Minibinder mutations against a lipocalin-like protein from Anaerolineae

Target, a lipocalin-like domain-containing protein or one domain of it: MPAQPIPPDDVFLGTWVLQPAQSQYAFGQPPKTGTYQVSALGHQYRMDIRWTDASDNPFETAYQSTPDGVVYPFEGSPAVDAVCTTRVDERTLDSVSYKGDVEIAHARRVLSEDGQSMAVTQSGITPEGKTFHNVSVYKKQ

Starting binder, 68 residues: MPEKTLEEFVAELRREAERIIRERRRRRGRRSEERDRAIVEYAMFLFMFLKLDVPTVLKELRRLLRRQ

Structure prediction before any mutation:
């Protein structure tokens, strides 16, 4: 099936502001601040991301994703070769990150019923073979 | 005001990691180098994926390299 344009009323579009106090990291610490600006670029999401880490270092980056369940090359990070983003349902996006053919990470983004909050669960496996699960909570601005 | 882009910061982390790997190669031989590089790639991934702070990334990198 050809990819469909992102609708202008897509529930993920908008500016999402990190809520560190509501976020729960099993590994590491949430950033002190963060924003995800999610916009539509044809049939892709474009994410413009800014954050300040727990040690007060500011960062910004941007990338695009196509939510069609197809594996695409990813050049936004030297640690990730490819990403597959899937729209699971109206309020749920899954992304799987690969290095080579190996799944190294998974992110699930779930919107609340009223569309004003987003929980992002990030998981993977440490070199010691332990899983980690971090939850970041965002509020729509 | 930030003095570094994300790309510059990643480059700095890679240089530090390479310095550690070269020192370990001298002590432990070439075989450890391949595993050390895989660990570095994983640590860089965790930094990017989870937006971990720099001291946490460096601590984990040093811990992982020492456990080999």
């Amino acid at each position: 099936m050809p990819a469909q344009p992102i609708p202008p009323d897509d529930v993920f579009l908008g500016t999402w502001v990190l809520q560190p106090a509501q976020s729960q990291y099993a590994f590491g610490q949430p950033p002190k601040t963060g924003t995800y600006q999610v916009s539509a670029l044809g049939h892709q999401y474009r994410m413009d991301i800014r954050w300040t880490d727990a040690s007060d270092n500011p960062f910004e980056t941007a990338y695009q994703s196509t939510p069609d369940g197809v594996v695409y090359p990813f050049e936004g990070s030297p640690a990730v070769d490819a990403v597959c983003t899937t729209r699971v349902d109206e309020r749920t996006l899954d992304s799987v990150s690969y290095k080579g053919d190996v799944e190294i990470a998974h992110a699930r983004r779930v919107l609340s019923e009223d569309g004003q909050s987003m929980a992002v669960t990030q998981s993977g496996i440490t070199p010691e073979g332990k899983t980690f699960h971090n939850v970041s909570v965002y509020k729509k601005q | 005001m930030p003095e570094k882009t994300l790309e510059e910061f990643v480059a700095e982390l890679r240089r530090e990691a390479e310095r550690i790997i070269r020192e370990r190669r001298r002590r432990r031989g070439r075989r450890s180098e391949e595993r050390d590089r895989a660990i570095v790639e994983y640590a860089m991934f965790l930094f990017m994926f989870l937006k971990l702070d720099v001291p946490t990334v460096l601590k984990e990198l040093r811990r992982l390299l020492r456990r080999q």

The site spans target strands carrying W51, F59, Q122 and F132, and loops around F27, S55, A79 and P127. The binder meets it with three helices and adjoining loops. All structures and binding outcomes here are model predictions, not assay measurements. Mutations are always in the binder, and each mutant is built on and compared with the current lead, initially the starting design.

Mutant 1 combines E41->R and D53->M. E41, in helix 2, grazes the target's P78, A79 and K99, while binder D53, in the following loop, lies against target D53 and A54 and hydrogen-bonds to S55. The pair is predicted to be severely damaging, and the model cannot place the binder reliably. Arginine may repel target K99, and methionine cannot reproduce aspartate's polar contact.

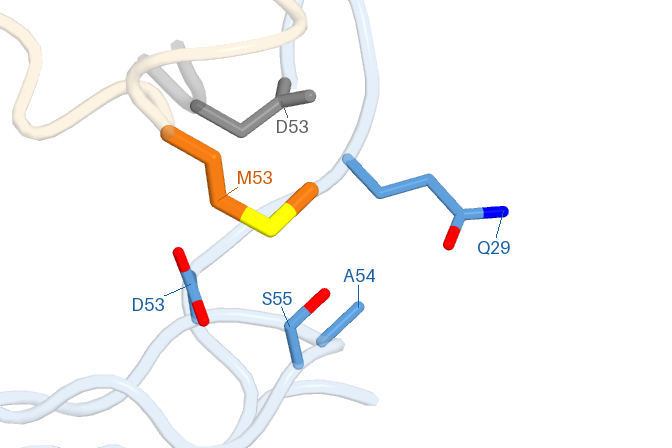
D53->M near target D53, A54 and S55; close-ups show the old side chain in gray, the new in orange and target residues in blue. Dashes in these pictures mark polar contacts in a single prediction; some don't hold up in repeat predictions, and the text doesn't count them.

Mutant 2 carries E41->D, L52->I and E60->A. E41 only brushes the target, whereas loop residue L52 and helix 3 residue E60 both touch target F27. The modelled interface improves, and this becomes the current lead. D41 rests against target K99, I52 reaches target Y25 and G28 as well as F27, and A60 nearly loses contact. Branched isoleucine may fit this loop better, though no mutation is tested alone.

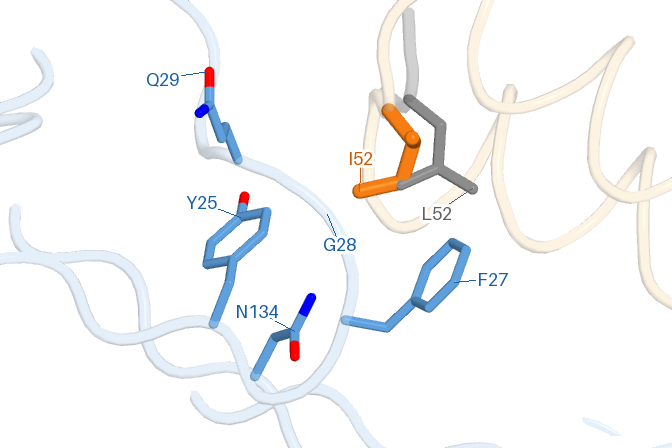
L52->I beside target Y25, F27 and G28.

Mutant 3 introduces R14->I, I39->W and D53->R. R14, in helix 1, skims target P78, I39 in helix 2 contacts target P127, and binder D53 bonds to target S55. The binder is far less likely to bind, by the model, and has no dependable pose. Tryptophan's bulk or the charge reversal at 53 could be responsible.

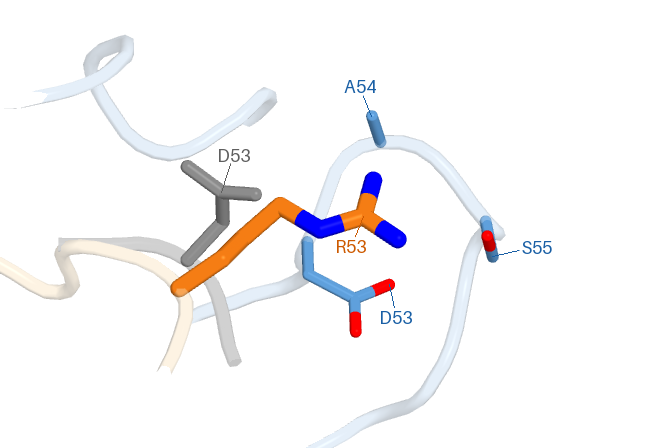
D53->R with target D53, A54 and S55.

Mutant 4 has L46->V, D53->G and A60->V. L46, in helix 2, leans on target F27, which A60 scarcely reaches, and binder D53 holds target S55. The combination is computed to be unfavorable. The pose shifts, both valines meet target P127, and G53 loses the hydrogen bond. Every replacement of binder D53 accompanies a setback, suggesting that the aspartate anchors its loop, although other mutations are always present.

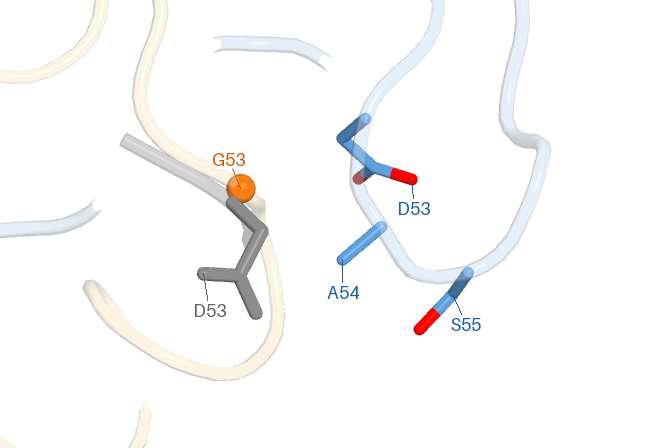
D53->G next to target D53, A54 and S55.

Mutant 5 pairs M44->L with R67->Y. M44, in helix 2, touches target A79, and R67, near the C terminus, forms a salt bridge with target E128. Both are predicted to be tolerated together, and the current lead stays. L44 covers target P78 and A79, while Y67 makes no lasting contact, so this bridge appears dispensable.

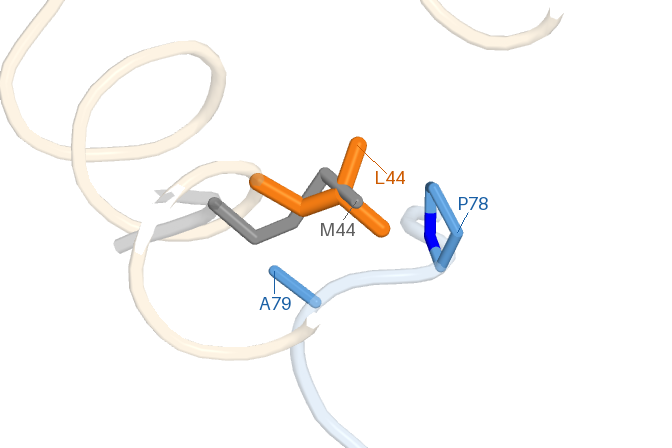
M44->L beside target P78 and A79.

Mutant 6 makes F49->H and A60->E, the latter restoring the starting residue. F49, in helix 2, contacts target V80 and hydrogen-bonds through its backbone to target Q122; A60 is almost clear of target F27. The pair is predicted to stabilize the complex and is carried forward. H49 keeps both interactions and adds a hydrogen bond to target S77, and E60 returns to F27. A polar ring plausibly suits this partly polar spot, but either mutation could supply the gain.

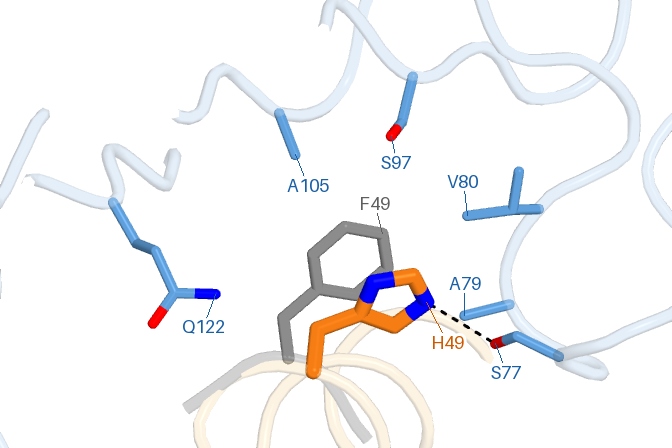
F49->H among target S77, V80 and Q122.

Mutant 7 combines I52->R, E60->Q and R63->I. I52 sits against target Y25, F27 and G28, E60 touches the same F27, and R63 in helix 3 pairs with target E128. The prediction is strongly unfavorable, with no trustworthy placement of the binder. Putting a charge on an aromatic patch while removing a salt bridge is a possible explanation.

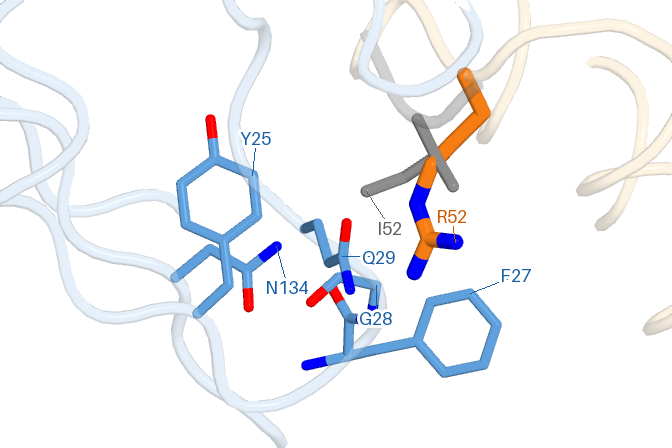
I52->R, laid onto the earlier design's pose, near target Y25, F27 and G28.

Mutant 8 carries P2->Y and K51->A. P2, at the N terminus, has no stable target contact, and loop residue K51 lies on target W51. The modelled interface deteriorates. Y2 reaches target P58, F59 and E60, and A51 touches target P31 and W51, so added contacts alone do not ensure a gain. Lysine's long aliphatic stem may cover the tryptophan better than alanine does.

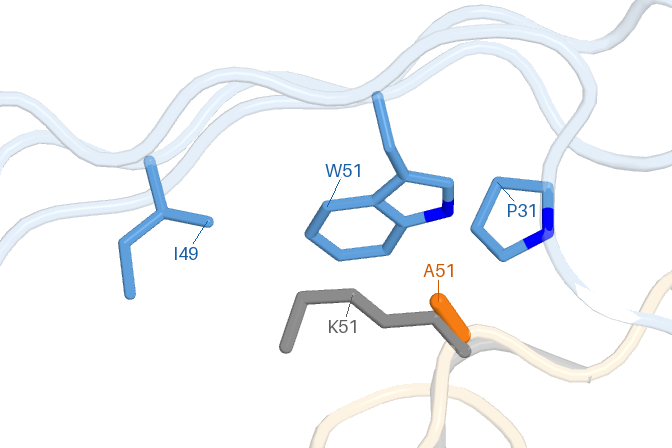
K51->A with target P31 and W51.

Mutant 9 changes helix 2 with F45->M and M48->V. F45 contacts target A105 and G124, and M48 contacts target S77 and P78. Predicted binding is about the same, so neither is kept. M45 meets target I104 and A105, and V48 retains methionine's partners. The D41 salt bridge to target K99 and the H49 bond to target S77 disappear without evident cost, so neither seems essential.

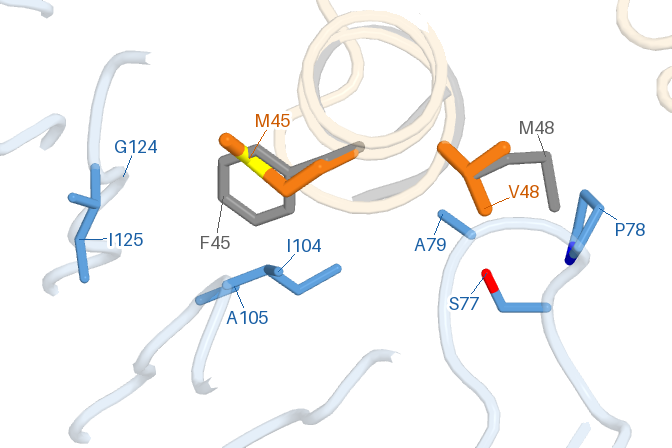
F45->M and M48->V near target S77, P78, I104, A105 and G124.

Mutant 10 is R67->Y alone, replacing an arginine that lies against target E128 and forms a salt bridge with it. The model again finds this tolerated, and the current lead is unchanged. Y67 has no persistent target contact. An ion pair at a probably mobile, solvent-exposed chain end may contribute little.

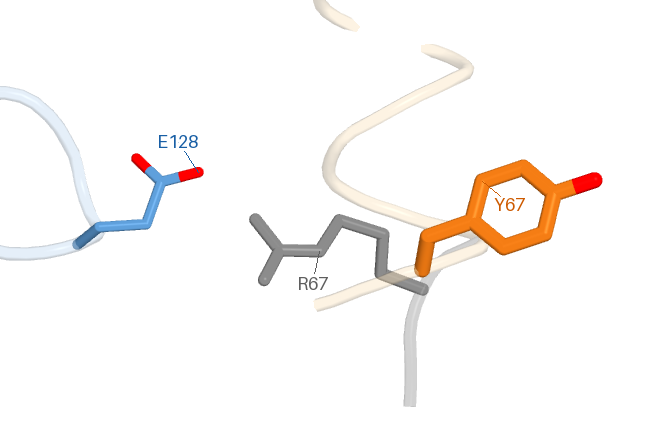
R67->Y near target E128.

Mutant 11 is L64->I, at a helix 3 position touching target P127. It is predicted to be advantageous and becomes the current lead. I64 touches the same proline, while elsewhere binder F9 gains target N57, binder K51 gains target P31, and some other contacts lapse. The gain belongs to this mutation, but the local contacts do not explain it; the different branching may subtly reseat the helices.

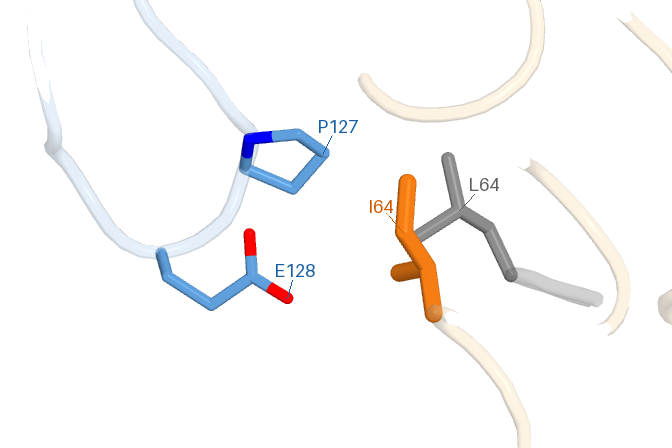
L64->I beside target P127 and E128.

Mutant 12 has P2->D, L50->I and I64->L. P2 now touches target P58, L50 at the end of helix 2 lies against target Q122 and F132, and I64 meets target P127. Together they are predicted to destabilize the complex. D2 leaves the target, I50 keeps leucine's partners and adds a backbone hydrogen bond to target Y25, and L64 touches target P127 and E128. Undoing the favorable mutation at 64 probably explains part of the loss.

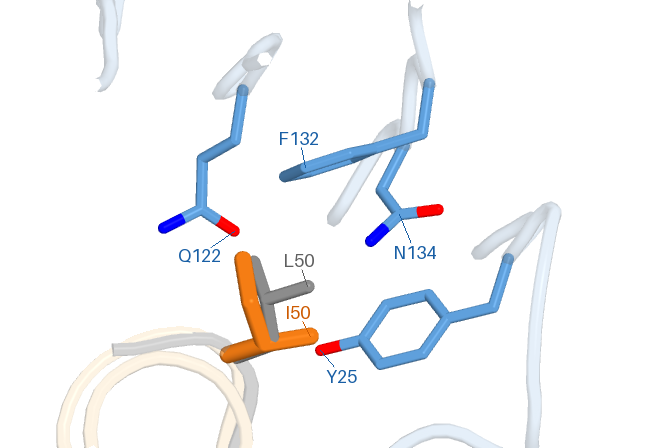
I50, from L50->I, among target Y25, Q122 and F132.

Mutant 13 isolates M44->L, where methionine spans target P78 and A79. The computed effect is neutral, and the mutation is not retained. L44 keeps only the proline contact, suggesting that either hydrophobic side chain covers this loop adequately.

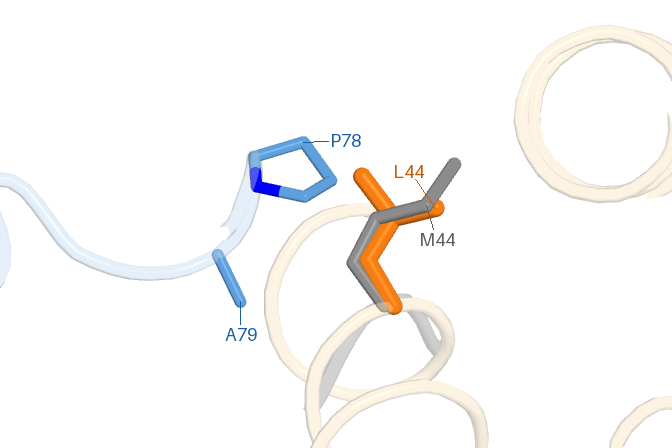
M44->L against target P78 and A79.

Mutant 14 combines Y42->F and A43->L in helix 2. Y42 lies against target T126, P127 and F132, while A43 has no regular target partner. The modelled interface deteriorates sharply. F42 keeps tyrosine's partners and L43 gains none, but binder D41 loses target K99 and binder V10 loses target P78. Leucine may crowd the binder's own helices, or the tyrosine hydroxyl may matter in a way the contacts do not show.

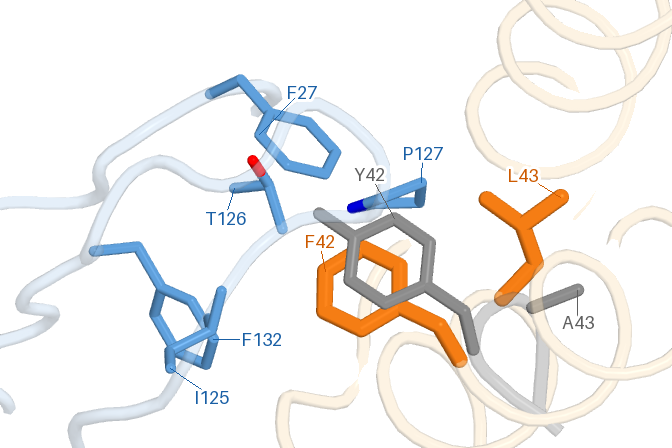
Y42->F and A43->L near target T126, P127 and F132.

Mutant 15 is R63->F, at the helix 3 arginine paired with target E128. This binder is less likely to bind, by the model. F63 finds no steady partner, and binder I52 slips off target Y25 and G28. Since isoleucine at 63 also accompanies a loss, this salt bridge appears to matter more than the one from R67.

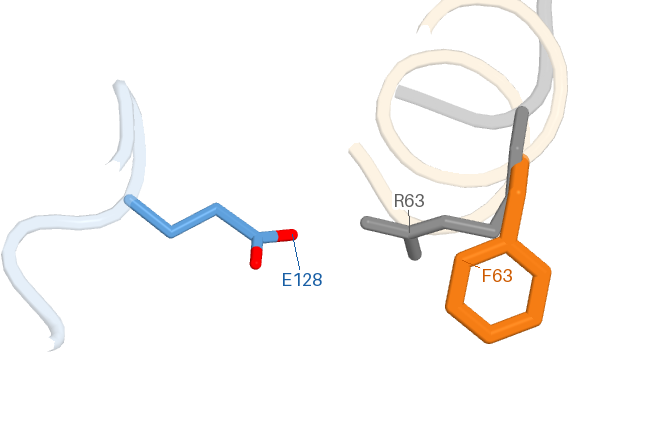
R63->F near target E128.

Mutant 16 carries Y42->V, L50->T and I64->S. Y42 covers target T126, P127 and F132, L50 contacts target Q122 and F132, and I64 touches target P127. The set is predicted to be highly damaging. V42 retains only the proline, which S64 also still touches. T50 keeps target F132 and bonds through its backbone to target Y25, but no longer rests on Q122. Shrinking all these side chains probably leaves too little nonpolar surface buried.

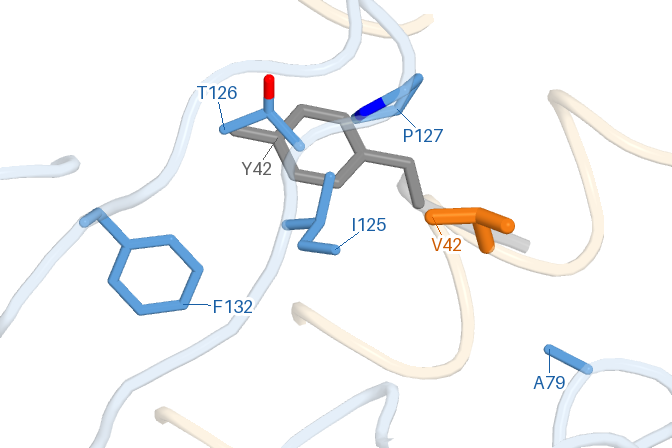
Y42->V with target T126, P127 and F132.

The best design overall is mutant 11, which differs from the start by E41->D, F49->H, L52->I and L64->I. Its interface is confidently modelled, and it is predicted to bind far better than the starting binder.

Final sequence: MPEKTLEEFVAELRREAERIIRERRRRRGRRSEERDRAIVDYAMFLFMHLKIDVPTVLKELRRILRRQ

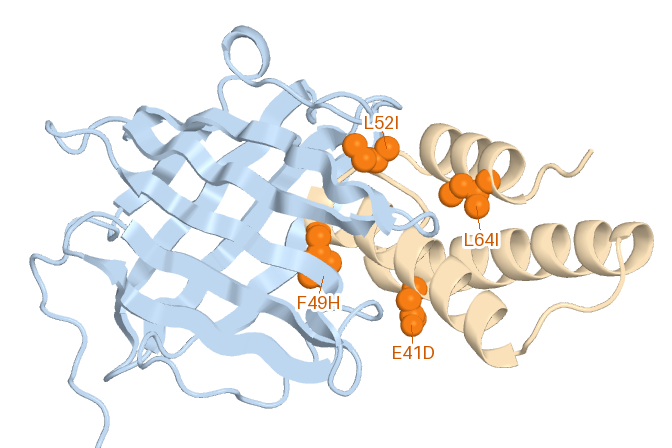
The final complex, with the target pale blue, the binder pale orange and side chains that differ from the start as orange spheres.

The predictions favor a largely hydrophobic binder face with selected polar contacts. Binder Y42, L50 and I64 cover the target's Q122, T126, P127 and F132 region, and isoleucine is preferred to leucine at 64. Binder L46 and I52 cover target F27, and K51 lies on target W51. Binder L6, F9 and F47 meet target F59, though they are never varied. The favored polar residues are binder D53 at target S55 and R63 at target E128, with D41 near target K99 and H49 near target S77. Only the preferences at 63 and 64 rest on single mutations.

Binder positions 44, 45 and 48 accept the hydrophobic alternatives tried, and R67 is replaceable. The predictions argue against removing R63 and, less certainly, against replacing binder D53, placing arginine at 41 or 52, pairing phenylalanine at 42 with a bulky residue at 43, or shrinking the side chains around target P127 and F132.